Interviewer: We start with an antibody Fv designed against the flagellar protein FlbT.

The target sequence is: MPLMLTLKPGERVILAGAVIKNGPTVSHLQIENQVTLLRQKDILTEIEATTPCKKIYLIVQLMYIGDGLNSELAQVYWDLVRDVLTAAPSTNDLISQISAYILNSSFYPALKVAKKLILYEEELIKHATTLG

The starting design is: VH: DVQLQESGPSLVKPSQTLSLTCSVTGDSILSSAWSWIRKFPGNRLEYMGYVRIFDDTGYNPSLKSRISITRDTSKNQYYLDLNSVTTEDTATYYCANNKLDYWGQGTLVTVSA VL: DIVLTQSPATLSVTPGNSVSLSCRASQSVGSELHWYQQKSHESPRLLIKFASTLESGIPSRFSGSGSGTDFTLSINSVETEDFGMYFCQQSYSSPYTFGGGTKLEIK

A model of the two together, with the target as the first chain:
Amino acid sequence: MPLMLTLKPGERVILAGAVIKNGPTVSHLQIENQVTLLRQKDILTEIEATTPCKKIYLIVQLMYIGDGLNSELAQVYWDLVRDVLTAAPSTNDLISQISAYILNSSFYPALKVAKKLILYEEELIKHATTLG
Amino acid sequence: DVQLQESGPSLVKPSQTLSLTCSVTGDSILSSAWSWIRKFPGNRLEYMGYVRIFDDTGYNPSLKSRISITRDTSKNQYYLDLNSVTTEDTATYYCANNKLDYWGQGTLVTVSA
Amino acid sequence: DIVLTQSPATLSVTPGNSVSLSCRASQSVGSELHWYQQKSHESPRLLIKFASTLESGIPSRFSGSGSGTDFTLSINSVETEDFGMYFCQQSYSSPYTFGGGTKLEIK
């Protein structure tokens, strides 16, 4: 079934590995086959990845929009996981889910759990700031 | 496939900073770690260090505080800065991916008064 | 730093004969030992990765063996295009290090 994609002026989308920025007017696209898609609201840039859990999200994003897991991305991922688990052991359940999806090459489900990890991190930071 | 190209000055005076650029095409620099290697007169190769996503770096201890490897993702480039050079830093400098299976052509840098 | 010692420093051979080049590590590197060829005025070219895995596009006359501390690069029936420098490199421990090289030259 074709996918209908409506892009606002200037909206970005990652489609089949390409980063596309729409022009000054609304565009309506029909995607006739299944491809990887990541809408602007779900795209994280390196500059925006300011916390350890956002960095995990970006690494999973690179796996999803690119060629999957490779040794370079794996090394960065496991280093980040080690740091996060050391600093916040309560993240273990979410991280274990992300890791399981990555090892099964299910990168979009991994990305969805990585989003939950970001939200959990935000709550941990908010709680710590309130106590200080 | 991935291609790498070094650029920068071929002559640097002692005590100055050696600065080189590596331009990467055929892949995003976010997806890998990127390295600098040099070859001295007499065929000795030295791994200098790498940079990867989030500006995470690893440097050869022999170069310690003299070396800096940085990147600019908007240009798909990464850079070598080597401070306080001496004639002993005269070498051919290569950029490469960190697996060392893709190499630039190399650029000879002479450090001379 | 892990020191890689290559021997011999120079190896003279008549084309058609076979040769073996040695690389010995100062401590175990497991299988994380790689072999490169470098001809005059060229960049290093990866030949063998992880001790014994032939890189894509490399002729099958090249082979690698060993683990731990002792590694060998073998070239069956050397061709004139094979002359040049050969380096081993370890990726087991930071910093990566290279051997001093073996020059393969025509006899």

How does it sit?

Designer: Every structure and outcome here is a computed prediction, untested by experiment. With each chain numbered sequentially, heavy Phe54 in CDR-H2 lies against target Glu46, Lys55, Leu58, Ile59 and Val76, and its backbone hydrogen-bonds to Glu46. Heavy Ile53 also touches target Leu58, Ile59 and Val76, while heavy Arg52 rests on Val76 and forms a salt bridge with target Asp79. Heavy Leu30 in CDR-H1 meets target Leu62, and heavy Arg71 in the framework pairs with target Glu46.

Interviewer: What does heavy N98D do?

Designer: Heavy Asn98, in CDR-H3, only grazes target Glu72. The mutation is predicted to be harmful. Aspartate puts a negative charge near that glutamate, so repulsion is the likely cause. Heavy Leu30 gains contact with target Glu46, but heavy Arg52 loses target Val76 and Asp79. The starting design remains our reference, the best so far.

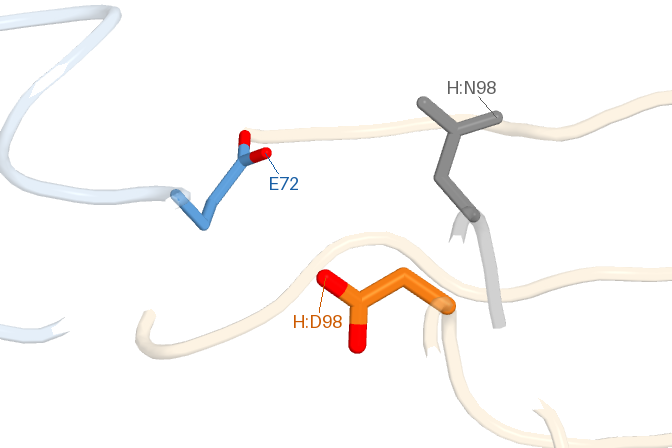
Heavy N98D beside target Glu72, with the old side chain gray, the new one orange and the target blue. Here and below, any dashes link polar atoms that lie close in one sampled model; the text counts only contacts that most of the models share.

Interviewer: And heavy D56V?

Designer: Heavy Asp56, in CDR-H2, has no consistent contact with the target. The modelled interface deteriorates. Valine finds no partner either, and although heavy Leu30 reaches target Glu46, the salt bridge from heavy Arg52 to target Asp79 disappears. Perhaps the aspartate helps position that arginine.

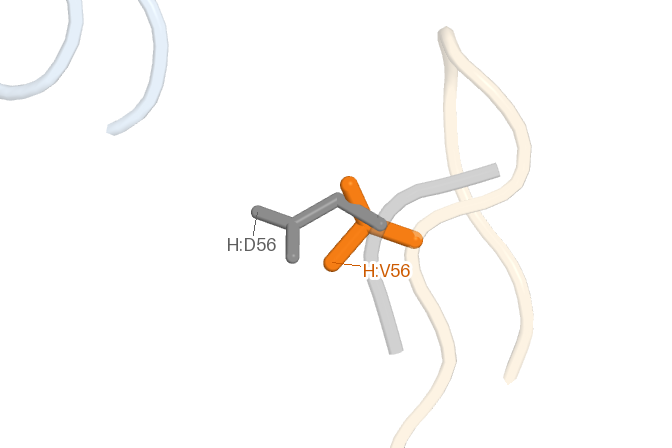
Heavy D56V, with no target residue near enough to draw.

Interviewer: What about heavy F54Y?

Designer: The phenylalanine occupies the patch around target Leu58, Ile59 and Val76. Adding a hydroxyl is predicted to be harmful. Tyrosine keeps the old contacts and adds a hydrogen bond to the backbone of target Lys55, while heavy Leu30 meets target Glu46, so the contacts don't explain the loss. Burying a polar group may cost more than the bond repays.

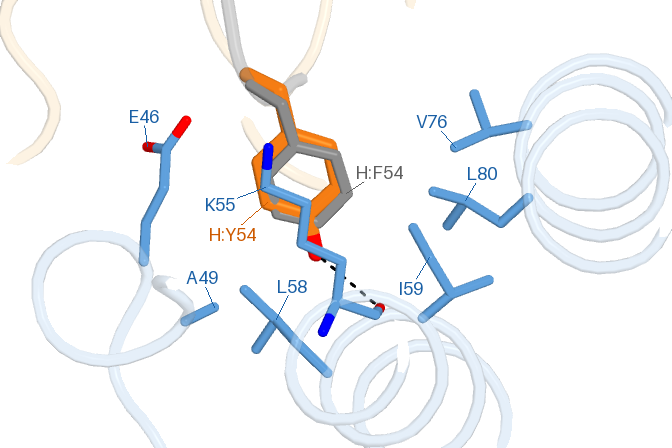
Heavy F54Y among target Glu46, Lys55, Leu58, Ile59 and Val76.

Interviewer: How does heavy R52T fare?

Designer: Heavy Arg52 lies on target Val76 and pairs with Asp79. With threonine, the modelled interface deteriorates sharply, and no reliable placement emerges. A short, neutral side chain presumably cannot replace the arginine's reach and charge.

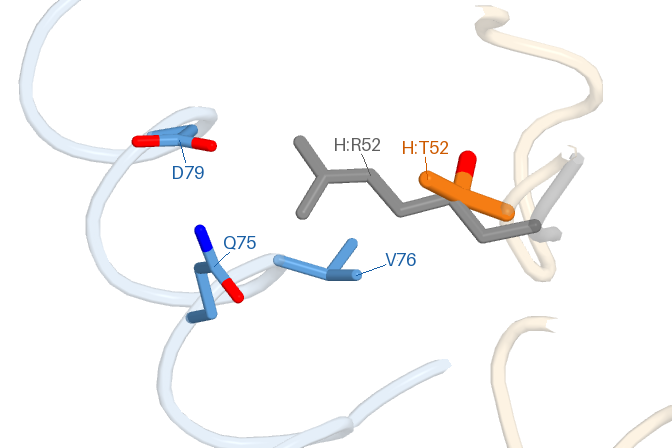
Heavy R52T laid onto the earlier design's pose, near target Gln75, Val76 and Asp79.

Interviewer: What happens with heavy S31M, in CDR-H1?

Designer: The serine brushes target Asn70, Glu72 and Leu73. Replacing it is predicted to be harmful. Methionine reaches target Leu62, and heavy Ser32 gains a hydrogen bond to target Glu72, which leaves the decline unexplained. The reference is still the starting design.

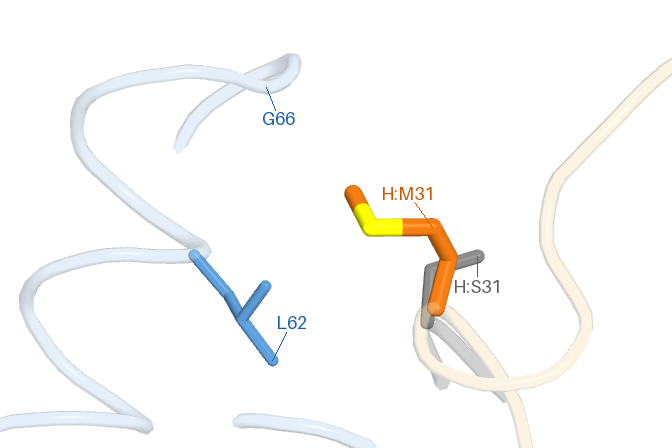
Heavy S31M with target Leu62 and Gly66.

Interviewer: And next door, heavy L30I?

Designer: The leucine rests against target Leu62. Here the modelled interface improves, and this becomes the reference. Isoleucine itself only skims target Glu46, but heavy Ser32 now hydrogen-bonds to target Glu72, and heavy Lys99 in CDR-H3 settles against that glutamate. The different branching may shift how the loops sit, enough to outweigh a new closeness between the negative charges of heavy Asp55 and target Glu46.

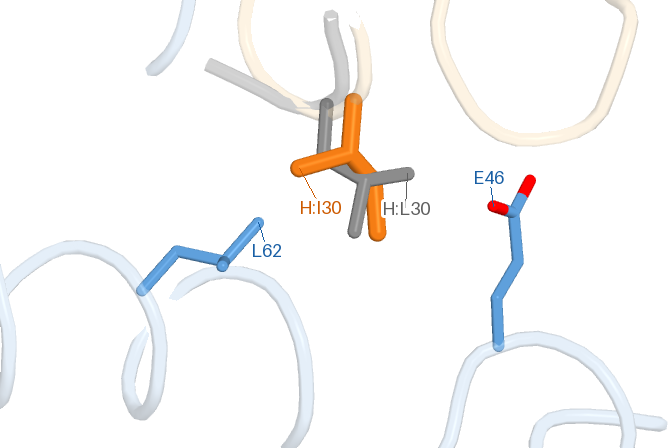
Heavy L30I with target Glu46 and Leu62.

Interviewer: On that background, what does heavy F54I do?

Designer: Heavy Phe54 still touches target Glu46, Lys55, Leu58, Ile59 and Val76. The mutation is predicted to be very harmful, and the antibody has no dependable pose. Isoleucine is hydrophobic too, so the patch probably needs the ring's size or flat shape.

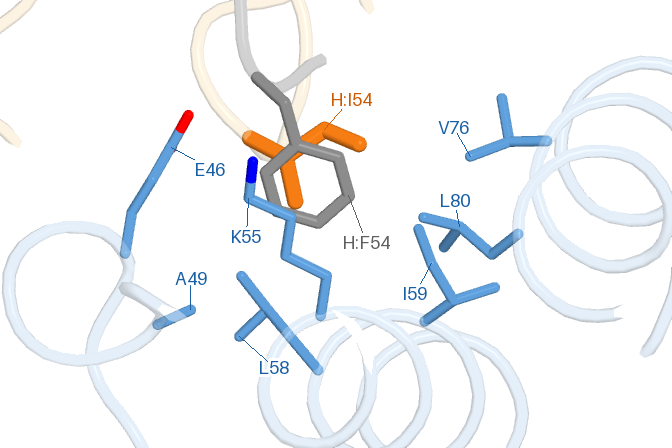
Heavy F54I among target Glu46, Lys55, Leu58, Ile59 and Val76.

Interviewer: And heavy F54L?

Designer: This round replaces the same ring on the same patch. The modelled interface deteriorates severely, again without a trustworthy pose. Leucine branches at the same carbon as phenylalanine, which suggests that the missing ring matters more than where the side chain branches.

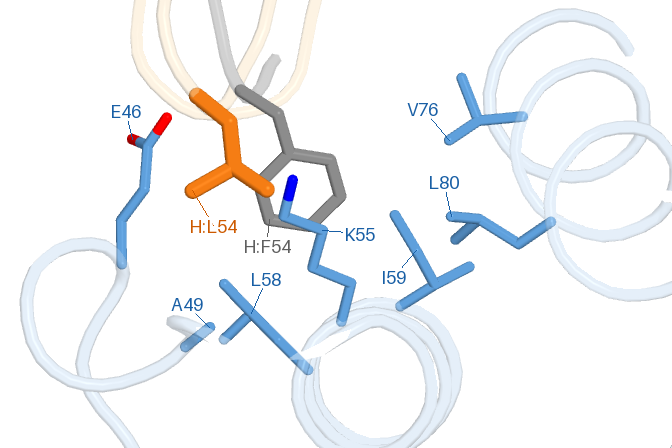
Heavy F54L laid onto the earlier design's pose, among target Glu46, Lys55, Leu58, Ile59 and Val76.

Interviewer: What comes of heavy S32R?

Designer: In the reference, heavy Ser32 hydrogen-bonds to target Glu72. Arginine is predicted to be helpful, and it joins heavy L30I in the reference. It trades that bond for packing against Glu72, while heavy Ile30 closes on target Glu46 and heavy Ile53 on target Leu58. A long, positive side chain plausibly suits this acidic spot, although no salt bridge appears.

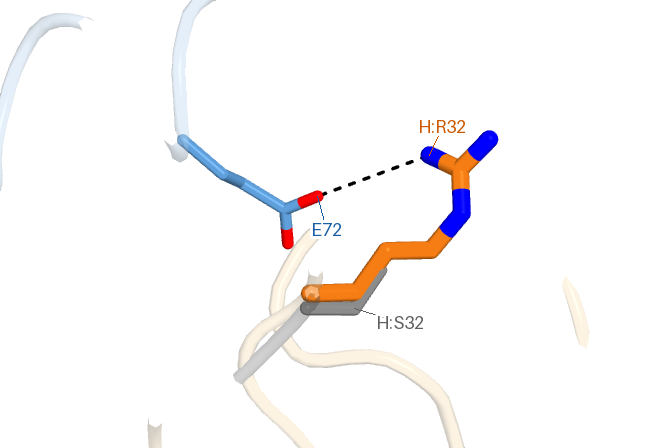
Heavy S32R beside target Glu72.

Interviewer: How about heavy A33R?

Designer: Heavy Ala33, also in CDR-H1, hydrogen-bonds to target Glu72 through its backbone. The mutation is predicted to be harmless but brings no real gain, so it isn't kept. Arginine preserves that bond and adds one to target Gln75, and heavy Asn98 meets Glu72. However, heavy Ile30, Ile53 and Lys99 lose their packing against target Glu46, Leu58 and Glu72, respectively. The gains and losses may cancel.

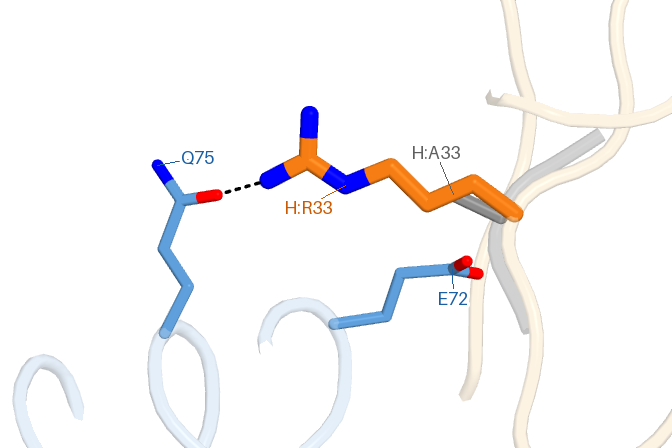
Heavy A33R with target Glu72 and Gln75.

Interviewer: What does heavy R52N do?

Designer: It removes the arginine that touches target Val76 and bridges to Asp79. The modelled interface deteriorates greatly, leaving the placement uncertain. Asparagine, like threonine, is polar but short and uncharged, so polarity alone seems insufficient.

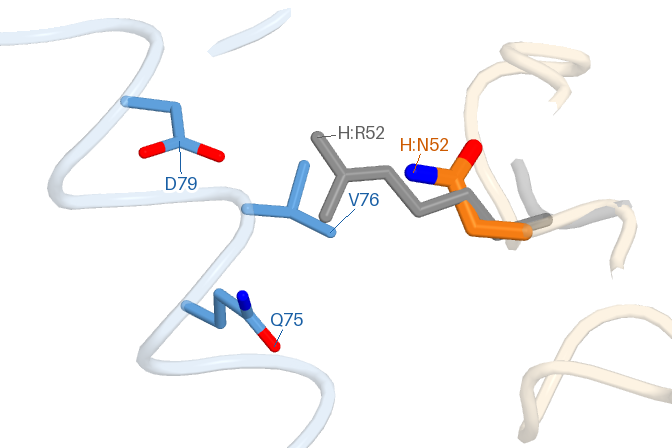
Heavy R52N laid onto the earlier design's pose, near target Gln75, Val76 and Asp79.

Interviewer: And heavy F54K?

Designer: The reference has its ring against target Leu58, Ile59, Val76 and their neighbours. Lysine is predicted to be highly harmful. The antibody adopts a different pose, with the lysine against target Trp78. A flexible, charged side chain is probably a poor match for the original, largely hydrophobic patch.

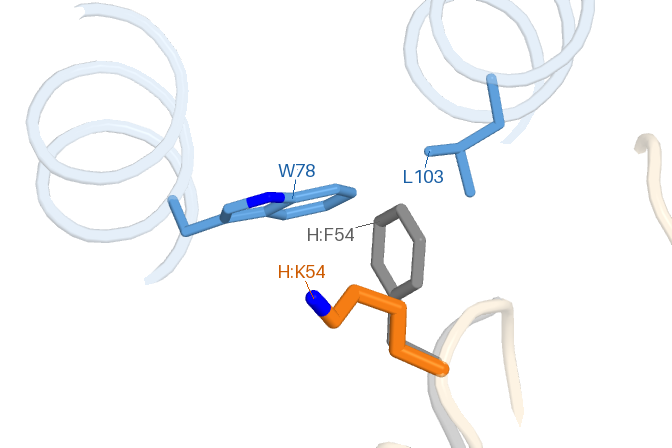
Heavy F54K with the old binder laid onto the new pose, near target Trp78 and Leu103.

Interviewer: What happens with heavy A33F?

Designer: The alanine offers just its backbone hydrogen bond to target Glu72. With phenylalanine the modelled interface improves, giving a new reference. The bond survives, and the ring lies across target Glu72, Gln75 and Val76. Covering that helical surface probably outweighs the loss of contact between heavy Ile30 and target Glu46.

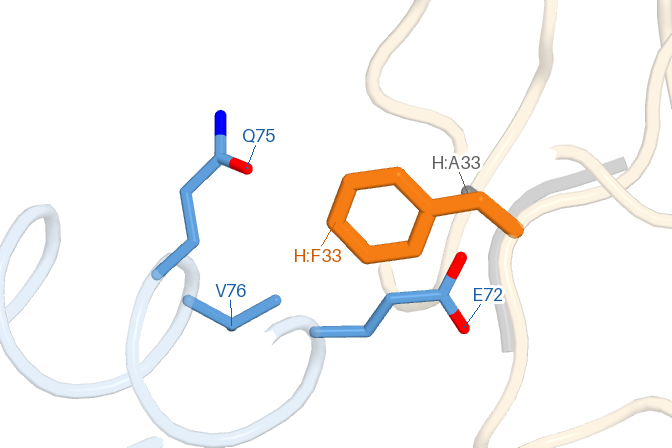
Heavy A33F with target Glu72, Gln75 and Val76.

Interviewer: And from there, heavy F33S?

Designer: Heavy Phe33 covers target Glu72, Gln75 and Val76. Exchanging it for serine is predicted to be harmful, so phenylalanine stays. Serine retains only the backbone bond to Glu72, supporting the idea that the ring's packing supplies the benefit.

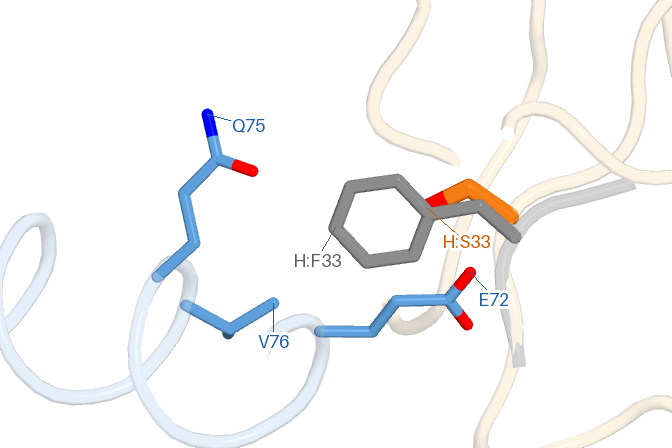
Heavy F33S with target Glu72, Gln75 and Val76.

Interviewer: Which design comes out best overall?

Designer: The one carrying heavy L30I, S32R and A33F. Its modelled interface is far better than the starting one and is predicted with confidence.

Its sequence is: VH: DVQLQESGPSLVKPSQTLSLTCSVTGDSIISRFWSWIRKFPGNRLEYMGYVRIFDDTGYNPSLKSRISITRDTSKNQYYLDLNSVTTEDTATYYCANNKLDYWGQGTLVTVSA VL: DIVLTQSPATLSVTPGNSVSLSCRASQSVGSELHWYQQKSHESPRLLIKFASTLESGIPSRFSGSGSGTDFTLSINSVETEDFGMYFCQQSYSSPYTFGGGTKLEIK

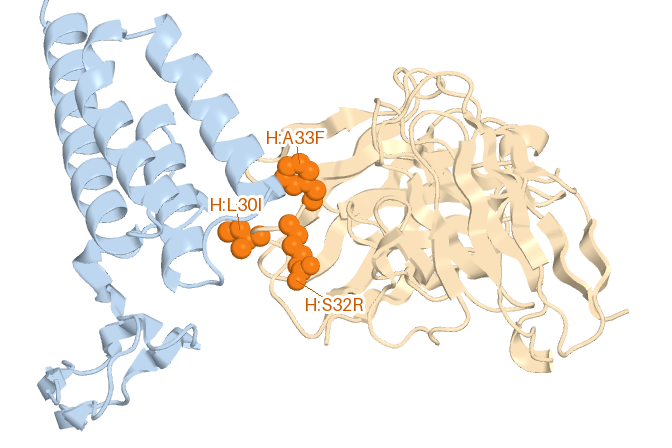
The whole final complex, with the target pale blue, the binder pale orange and the side chains changed by heavy L30I, S32R and A33F as orange spheres.

Interviewer: So what does this target want from a binder?

Designer: The predictions favor heavy-chain aromatic rings on a mostly helical surface, with positive side chains beside its acidic residues. Heavy Phe54 covers the patch around target Leu58, Ile59 and Val76, and heavy Phe33 covers target Glu72, Gln75 and Val76. Heavy Arg52 supplies the length and charge to pair with target Asp79. Isoleucine at heavy 30 and arginine at heavy 32 are also favored, perhaps indirectly, since neither is a main contact in the final design.

Heavy Ile53 against target Ile59 and Val76, heavy Arg71 paired with target Glu46, and heavy Lys99 against target Glu72 complete the interface, though no round tests them. Heavy Asp55 remains near target Glu46, a possible repulsion.

The predictions argue most strongly against aliphatic or charged replacements for heavy Phe54 and short, neutral ones for heavy Arg52. On the heavy chain they also disfavor tyrosine at 54, serine in place of the ring at 33, methionine at 31, valine at 56, and aspartate at 98 near target Glu72. An added contact does not by itself make a better modelled interface.